Engineer: The target is a DnaB-like helicase N-terminal domain-containing protein from Gammaproteobacteria.

Target sequence: MSASPLESMPNSLSAEQAVLGGLMLDNCRWDEVADRIVADDFYTSAHREIFSEMERLLSHGKPIDLITLAEALEQNGKLERAGGFAYLAEMSKNTPSAANICAYADIVRERAVVREMISVANEIAEAGYAQDGRGSNELLDMAC

Starting minibinder: MRFEELFERLAAEDDPAQIARYLAELMEWFRRNIAGDGDGGDPADVRSFRRSLRAFARRWRRRR

Co-folded model of the target and the binder:
């Protein structure tokens, strides 16, 4: 059961889209991005699927653009889960440059670390420690 | 104070209220030193922080 909208985890979908769109524009930035983040650092499953497929293609020396990425996802049966061709095309169109890609990758990473910390706090609370509201609430307040 | 010391204190703590306080301190340290408004984090510091957090979580889960 997913959390209510009031308890959704911190994320930045625009930073995630800028990283993925930037990689479609400039494959040479892959090493810099991959040094900062992994697929699990993306908040949505669609973005995790896209990043994993980019990793697979580049590891085999295959270039990435909108068309090659979409075809690879389709061949693996994952295109619809990645948001479909229209979503990939929109992401590419909305990303005019890869110049700030490392800054966006840092944002993706930072949100993922905060989500990890919140997840640990919630696990402690669920295991039956006395819940006085300070553990999870303090972390959520600090994240803001 | 360095986040390694906070993780050491966290690992030794059994009081849920104190655990919550150490986690809040870790969050504040992370915001100030890694995610901070002007600097961006050193990738090595972020990797070390994540490793420490994950090691704590593994140890805590084994207590269950």
């Amino acid at each position: 059961m997913s959390a209510s909208p009031l308890e959704s985890m911190p994320n930045s979908l625009s930073a995630e889209q800028a990283v993925l769109g930037g990689l479609m524009l400039d494959n040479c930035r892959w090493d810099e991005v991959a040094d900062r983040i992994v697929a699990d650092d993306f908040y949505t499953s669609a973005h995790r699927e896209i990043f994993s497929e980019m990793e697979r293609l580049l590891s085999h020396g295959k270039p990435i653009d909108l068309i090659t990425l979409a075809e690879a996802l389709e061949q693996n049966g994952k295109l619809e889960r990645a948001g479909g061709f229209a979503y990939l095309a929109e992401m590419s169109k909305n990303t005019p440059s890869a110049a700030n890609i490392c800054a966006y990758a840092d944002i993706v990473r930072e949100r993922a670390v905060v989500r990890e910390m919140i997840s640990v706090a919630n696990e402690i609370a669920e295991a039956g420690y006395a819940q006085d509201g300070r553990g999870s609430n303090e972390l959520l307040d600090m994240a803001c | 104070m360095r986040f390694e010391e906070l993780f050491e204190r966290l690992a030794a703590e059994d009081d849920p209220a104190q655990i919550a306080r150490y986690l809040a301190e870790l969050m504040e340290w992370f915001r100030r030193n890694i995610a901070g408004d002007g600097d961006g984090g050193d990738p090595a510091d972020v990797r070390s922080f994540r490793r420490s957090l994950r090691a704590f979580a593994r140890r805590w889960r084994r207590r269950r």

Analyst: Every structure and binding effect here is computed, not measured.

Engineer: The first variant mutates the binder with M27Q, L53E and F56I. On the target, M27 touches M117, L139 and M142; L53 touches E116, M117 and V120; and F56 touches V120 and I124. What happens?

Analyst: Predicted binding is far weaker, with no reliable pose. Polar groups probably suit this largely hydrophobic surface poorly, especially a carboxylate beside E116, but no mutation can be singled out.

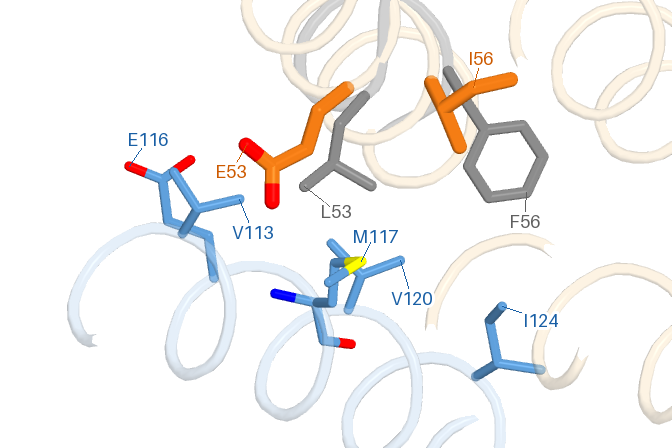
L53E and F56I overlaid on the earlier pose near E116, M117, V120 and I124, with old side chains gray, new ones orange and target residues blue. Dashes in these pictures mark polar contacts in a single prediction; the discussion ignores those that don't recur across predictions.

Engineer: What about L23K? The leucine rests against the target's A121 and L139.

Analyst: It is predicted to impair binding. Lysine contacts A121 and I124, the pose shifts, and the binder's I19 loses I124. A charge is probably costly among these nonpolar residues.

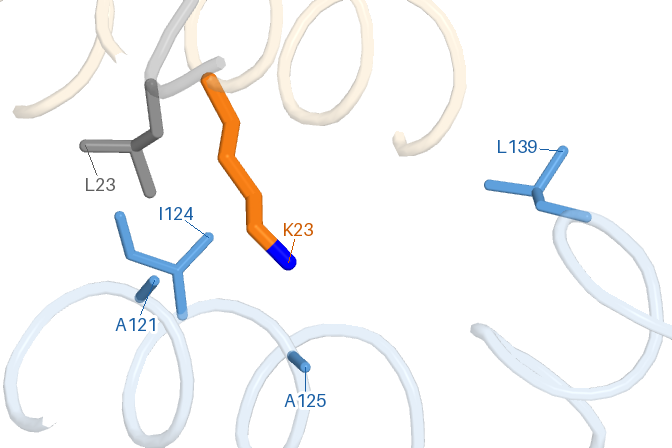
L23K with target residues A121, I124, A125 and L139.

Engineer: Next come I19N, P43A and F49Q. I19 meets the target's I124, P43 grazes R109, and F49 covers V113 and M117.

Analyst: This variant is predicted to bind much worse and has no dependable placement. Trading hydrophobic side chains for amides is a plausible cause, though the effects are inseparable.

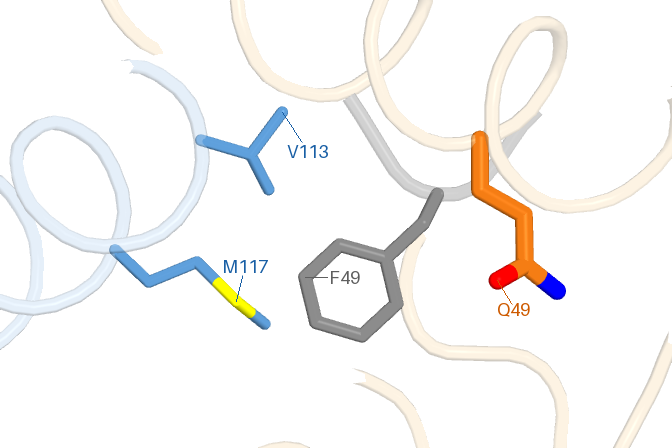
F49Q with target residues V113 and M117.

Engineer: And G40P, at a loop glycine that brushes the target's E110?

Analyst: Predicted binding is weaker. Proline makes no lasting contact, while the binder's F30 loses E110 and its W60 loses E123. The loop may need backbone conformations that proline forbids.

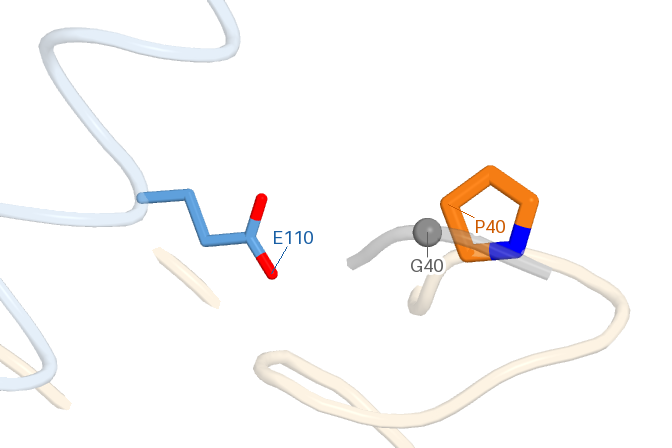
G40P with target residue E110.

Engineer: How does R31Q fare? This helix 2 arginine only skims the target's M142.

Analyst: It is predicted to improve binding and becomes the incumbent. Glutamine lightly touches V114, and the binder's R47 gains a salt bridge and backbone hydrogen bond with the target's D35. A neutral residue may sit more comfortably here, but its own contact explains little.

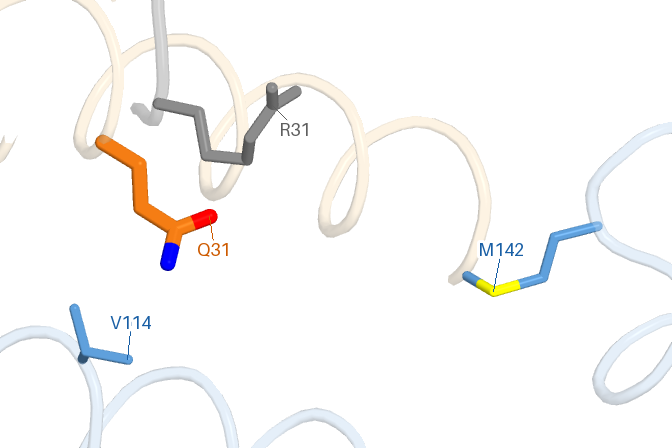
R31Q with target residues V114 and M142.

Engineer: With Q31 in place, what does L53T do? That leucine lies against the target's E116, M117 and V120.

Analyst: Predicted binding is much weaker, and no trustworthy pose emerges. Threonine is shorter, more polar and less favorable in helices, so it probably cannot fill leucine's place. This mutation alone shows how sensitive the position is.

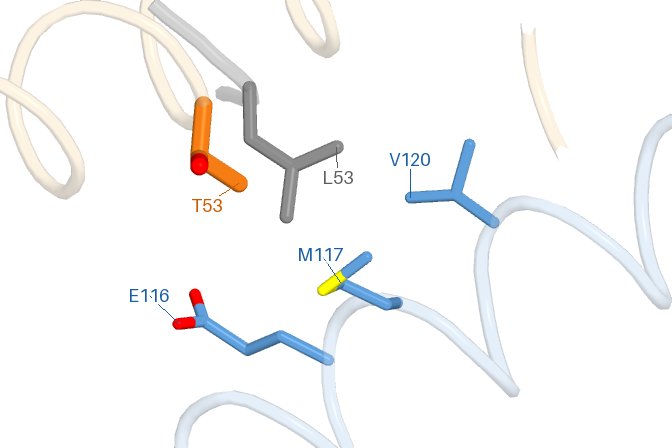
L53T overlaid on the earlier pose, with target residues E116, M117 and V120.

Engineer: Take A17F, where alanine just reaches the target's E138.

Analyst: Predicted binding is essentially unchanged, so the incumbent stays. The ring meets G128, Y129, R134 and L139, but those contacts bring no evident benefit.

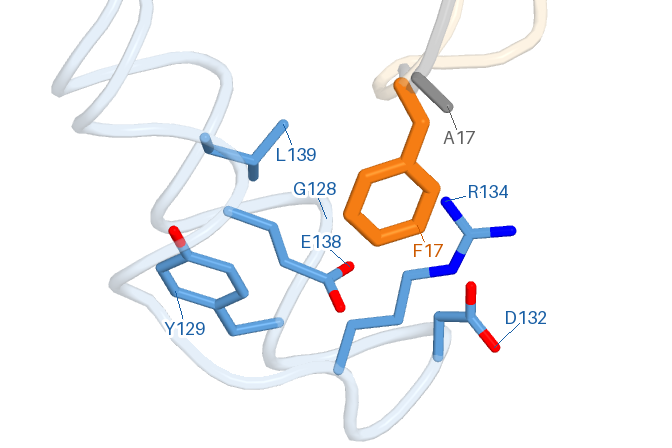
A17F with target residues including G128, Y129, R134 and L139.

Engineer: What of L23F, G40E and F49L together? L23 now lightly touches the target's M117, V120, A121 and I124. G40 grazes D106 and R109, and F49 sits on V113 and M117.

Analyst: They are predicted to impair binding severely, leaving the pose uncertain. Both helix mutations remain hydrophobic, so shape may matter, although the loop's new charge could also be responsible.

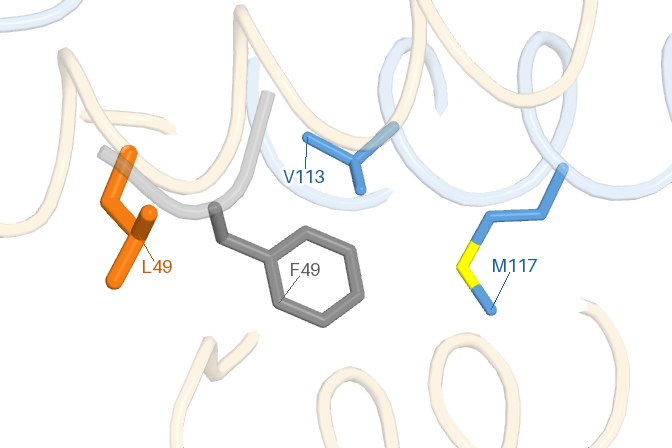
F49L overlaid on the earlier pose, with target residues V113 and M117.

Engineer: And L26M, at a leucine in marginal contact with the target's M117?

Analyst: It makes little difference to predicted binding and is not kept. Methionine brushes M117 too, suggesting that either nonpolar side chain serves.

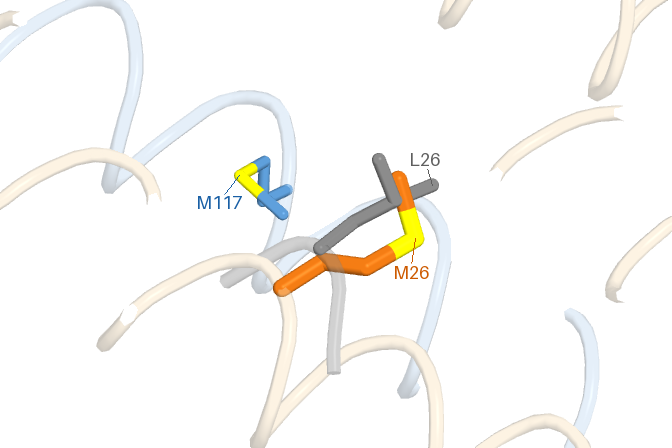
L26M with target residue M117.

Engineer: What does A17K do to that alanine near the target's E138?

Analyst: Predicted binding stays about level, and alanine remains. Lysine touches Y129 and forms a salt bridge with D132, while the binder's L53 and F56 lose V120. Gains at the edge may be offset in the center.

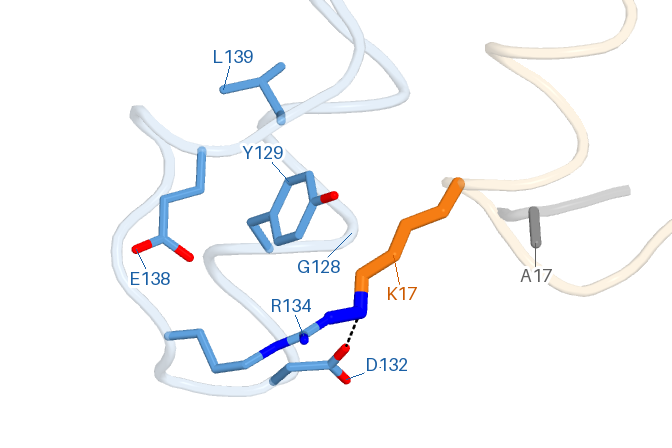
A17K with target residues including Y129, D132 and E138.

Engineer: Consider F30H, Q31V and R54H. F30 spans the target's E110, V113, V114 and M117, Q31 skims V114, and R54 forms a salt bridge with E116.

Analyst: The variant is predicted to bind far worse, without a credible pose. Histidine is more polar than phenylalanine and, being mostly uncharged, a poor substitute for arginine. Either could matter, as could the valine.

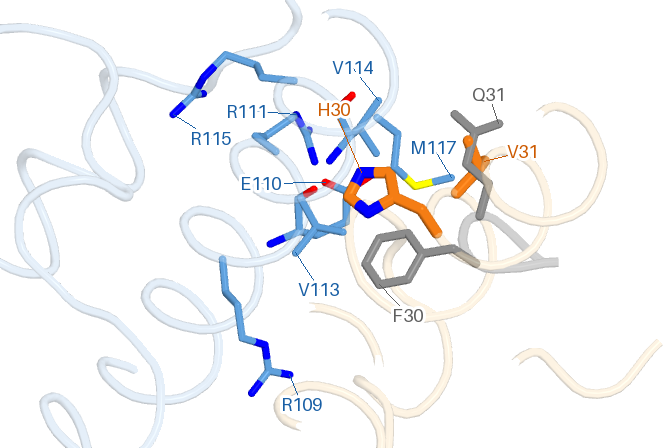
F30H and Q31V overlaid on the earlier pose, near target residues E110, V113, V114 and M117.

Engineer: What about Q31D, given glutamine's light touch on the target's V114?

Analyst: Predicted binding is weaker. Aspartate has no persistent contact, and the binder's R47 loses its salt bridge to D35. With glutamine ahead of both arginine and aspartate, this site may prefer no charge.

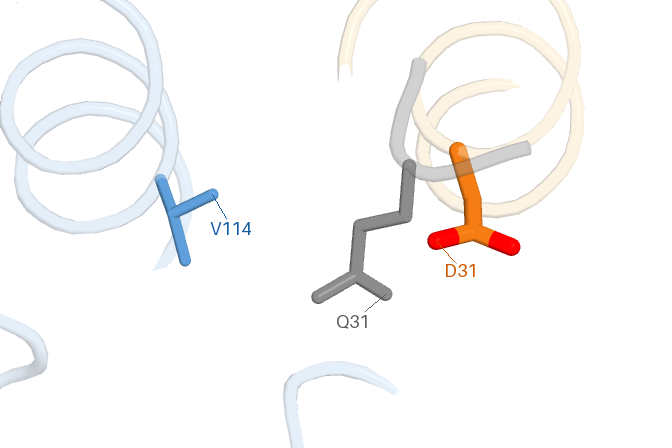
Q31D with target residue V114.

Engineer: Now A20L. In the incumbent, this alanine contacts the target's L139.

Analyst: The variant is predicted to bind better and takes over as the incumbent. Leucine nestles against A121, I124 and A125, probably filling hydrophobic space that alanine leaves open. The gain comes even though the binder's R47 loses D35 and its R61 loses E123.

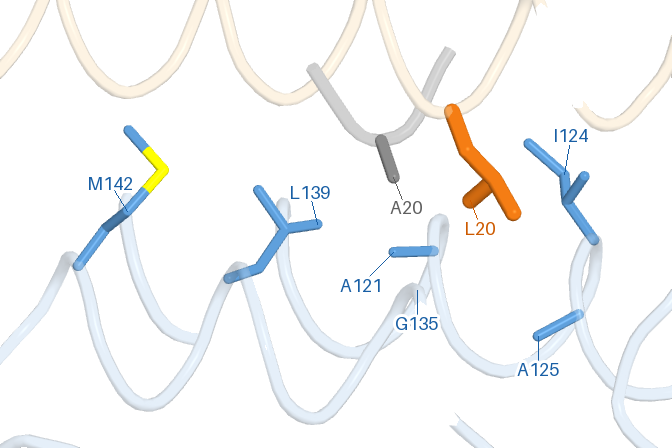
A20L with target residues including A121, I124, A125 and L139.

Engineer: On top of L20 come I19Q, A57R and W60F. I19 and W60 both touch the target's I124, and A57 grazes V120.

Analyst: Predicted binding is stronger, so all three enter the incumbent. Q19 retains I124, and F60 contacts E123, I124 and A127. R57 lies along V120 and forms a salt bridge with E123. Arginine's long hydrocarbon stem and charged tip plausibly suit that pair, but the credit belongs to the set.

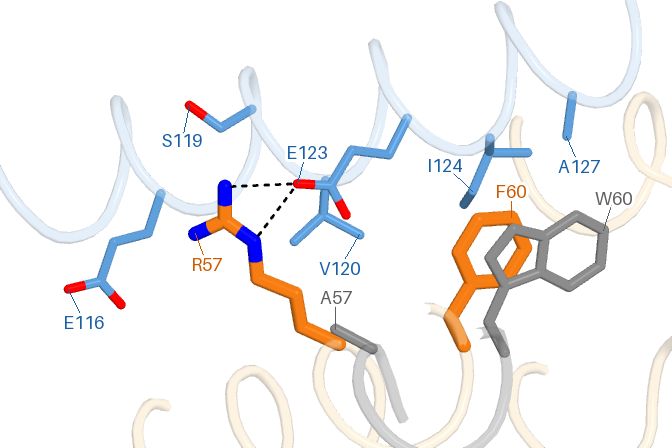
W60F and A57R with target residues including V120, E123, I124 and A127.

Engineer: How about R54V, F56L and R57L? R54 pairs with the target's E116, F56 covers V120 and I124, and R57 engages V120 and E123.

Analyst: Together they are predicted to impair binding. V54 merely grazes E116, L56 keeps only V120, and L57 touches S119 and V120. Losing the salt bridges from these arginines and the ring's reach to I124 probably outweighs the added hydrophobicity.

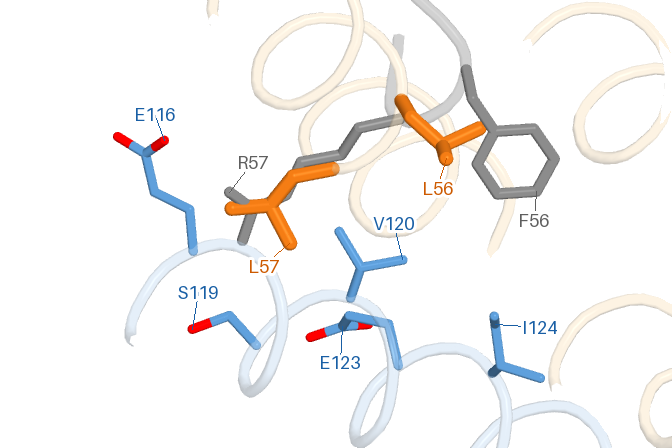
R57L and F56L with target residues including S119, V120, E123 and I124.

Engineer: And V46T, where valine leans on the target's R109?

Analyst: Predicted binding hardly changes, so valine stays. Threonine has a similar shape and keeps the contact, suggesting this spot tolerates a hydroxyl.

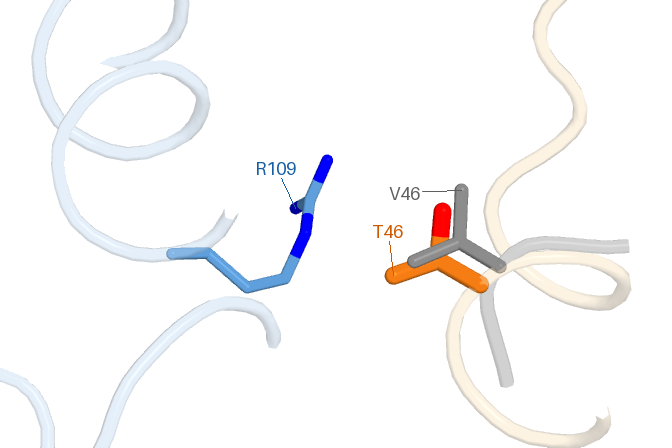
V46T with target residue R109.

Engineer: What follows from F49V, F56E and R57H? F49 contacts the target's V113 and M117, F56 meets V120 and I124, and R57 touches V120 while pairing with E123.

Analyst: Predicted binding is far weaker, and the binder's placement is unresolved. Removing both rings, putting an acid against hydrophobic residues and giving up arginine's charge could each contribute.

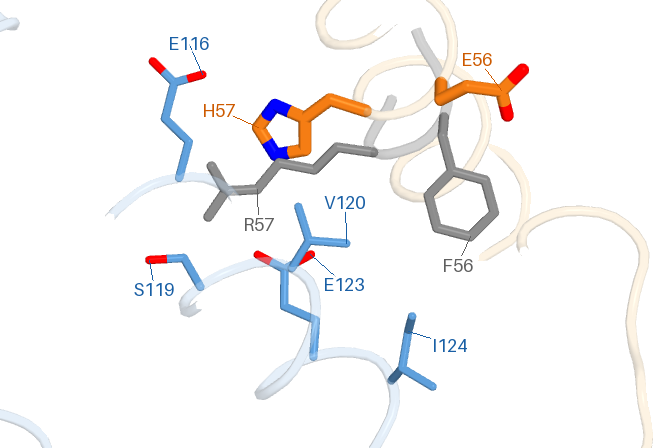
R57H and F56E overlaid on the earlier pose, near target residues V120, E123 and I124.

Engineer: And A11N, in helix 1, where alanine makes no consistent contact with the target?

Analyst: Predicted binding is about the same, and the incumbent stands. Asparagine also stays clear of the target. The binder's R47 regains its salt bridge with D35, to no evident advantage.

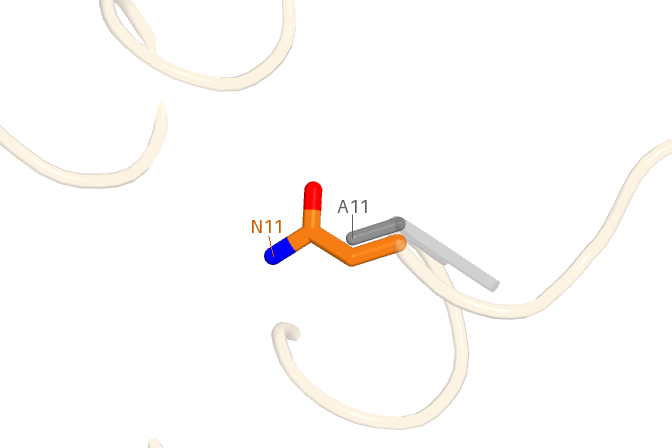
A11N, with no target residue close enough to draw.

Engineer: Which design is best overall?

Analyst: The one carrying I19Q, A20L, R31Q, A57R and W60F. It is predicted to bind far better than the start, with a confidently modelled interface.

Final sequence: MRFEELFERLAAEDDPAQQLRYLAELMEWFQRNIAGDGDGGDPADVRSFRRSLRAFRRRFRRRR

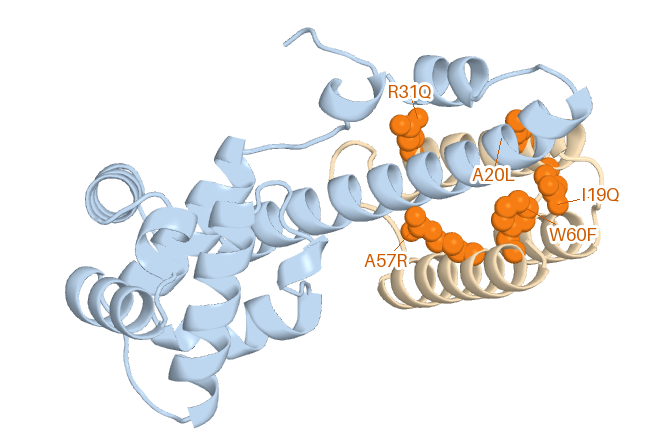
The final complex, with the target pale blue, the binder pale orange and changed side chains as orange spheres.

Engineer: What does this target want from a binder?

Analyst: The predictions favor hydrophobic coverage of the target's helical stripe of V113, V114, M117, V120, A121 and I124. The binder supplies it from helix 2 with L20, L23, M27 and F30, and from helix 3 with F49, L53, F56 and F60. Leucine at 20, 23 and 53 has direct support from single mutations; evidence for the rings comes from contacts and combined mutations.

Alongside that stripe, the predictions favor arginines facing the target's acids: R50 with D41 and E116, R54 with E116, and R57 and R61 with E123. They also prefer neutral glutamine at binder position 31, while 11, 17, 26 and 46 tolerate the substitutions tried.

They argue against charged or small polar residues in the binder's hydrophobic center, proline at 40 and aspartate at 31. Extra contacts at the rim do not by themselves mean stronger predicted binding.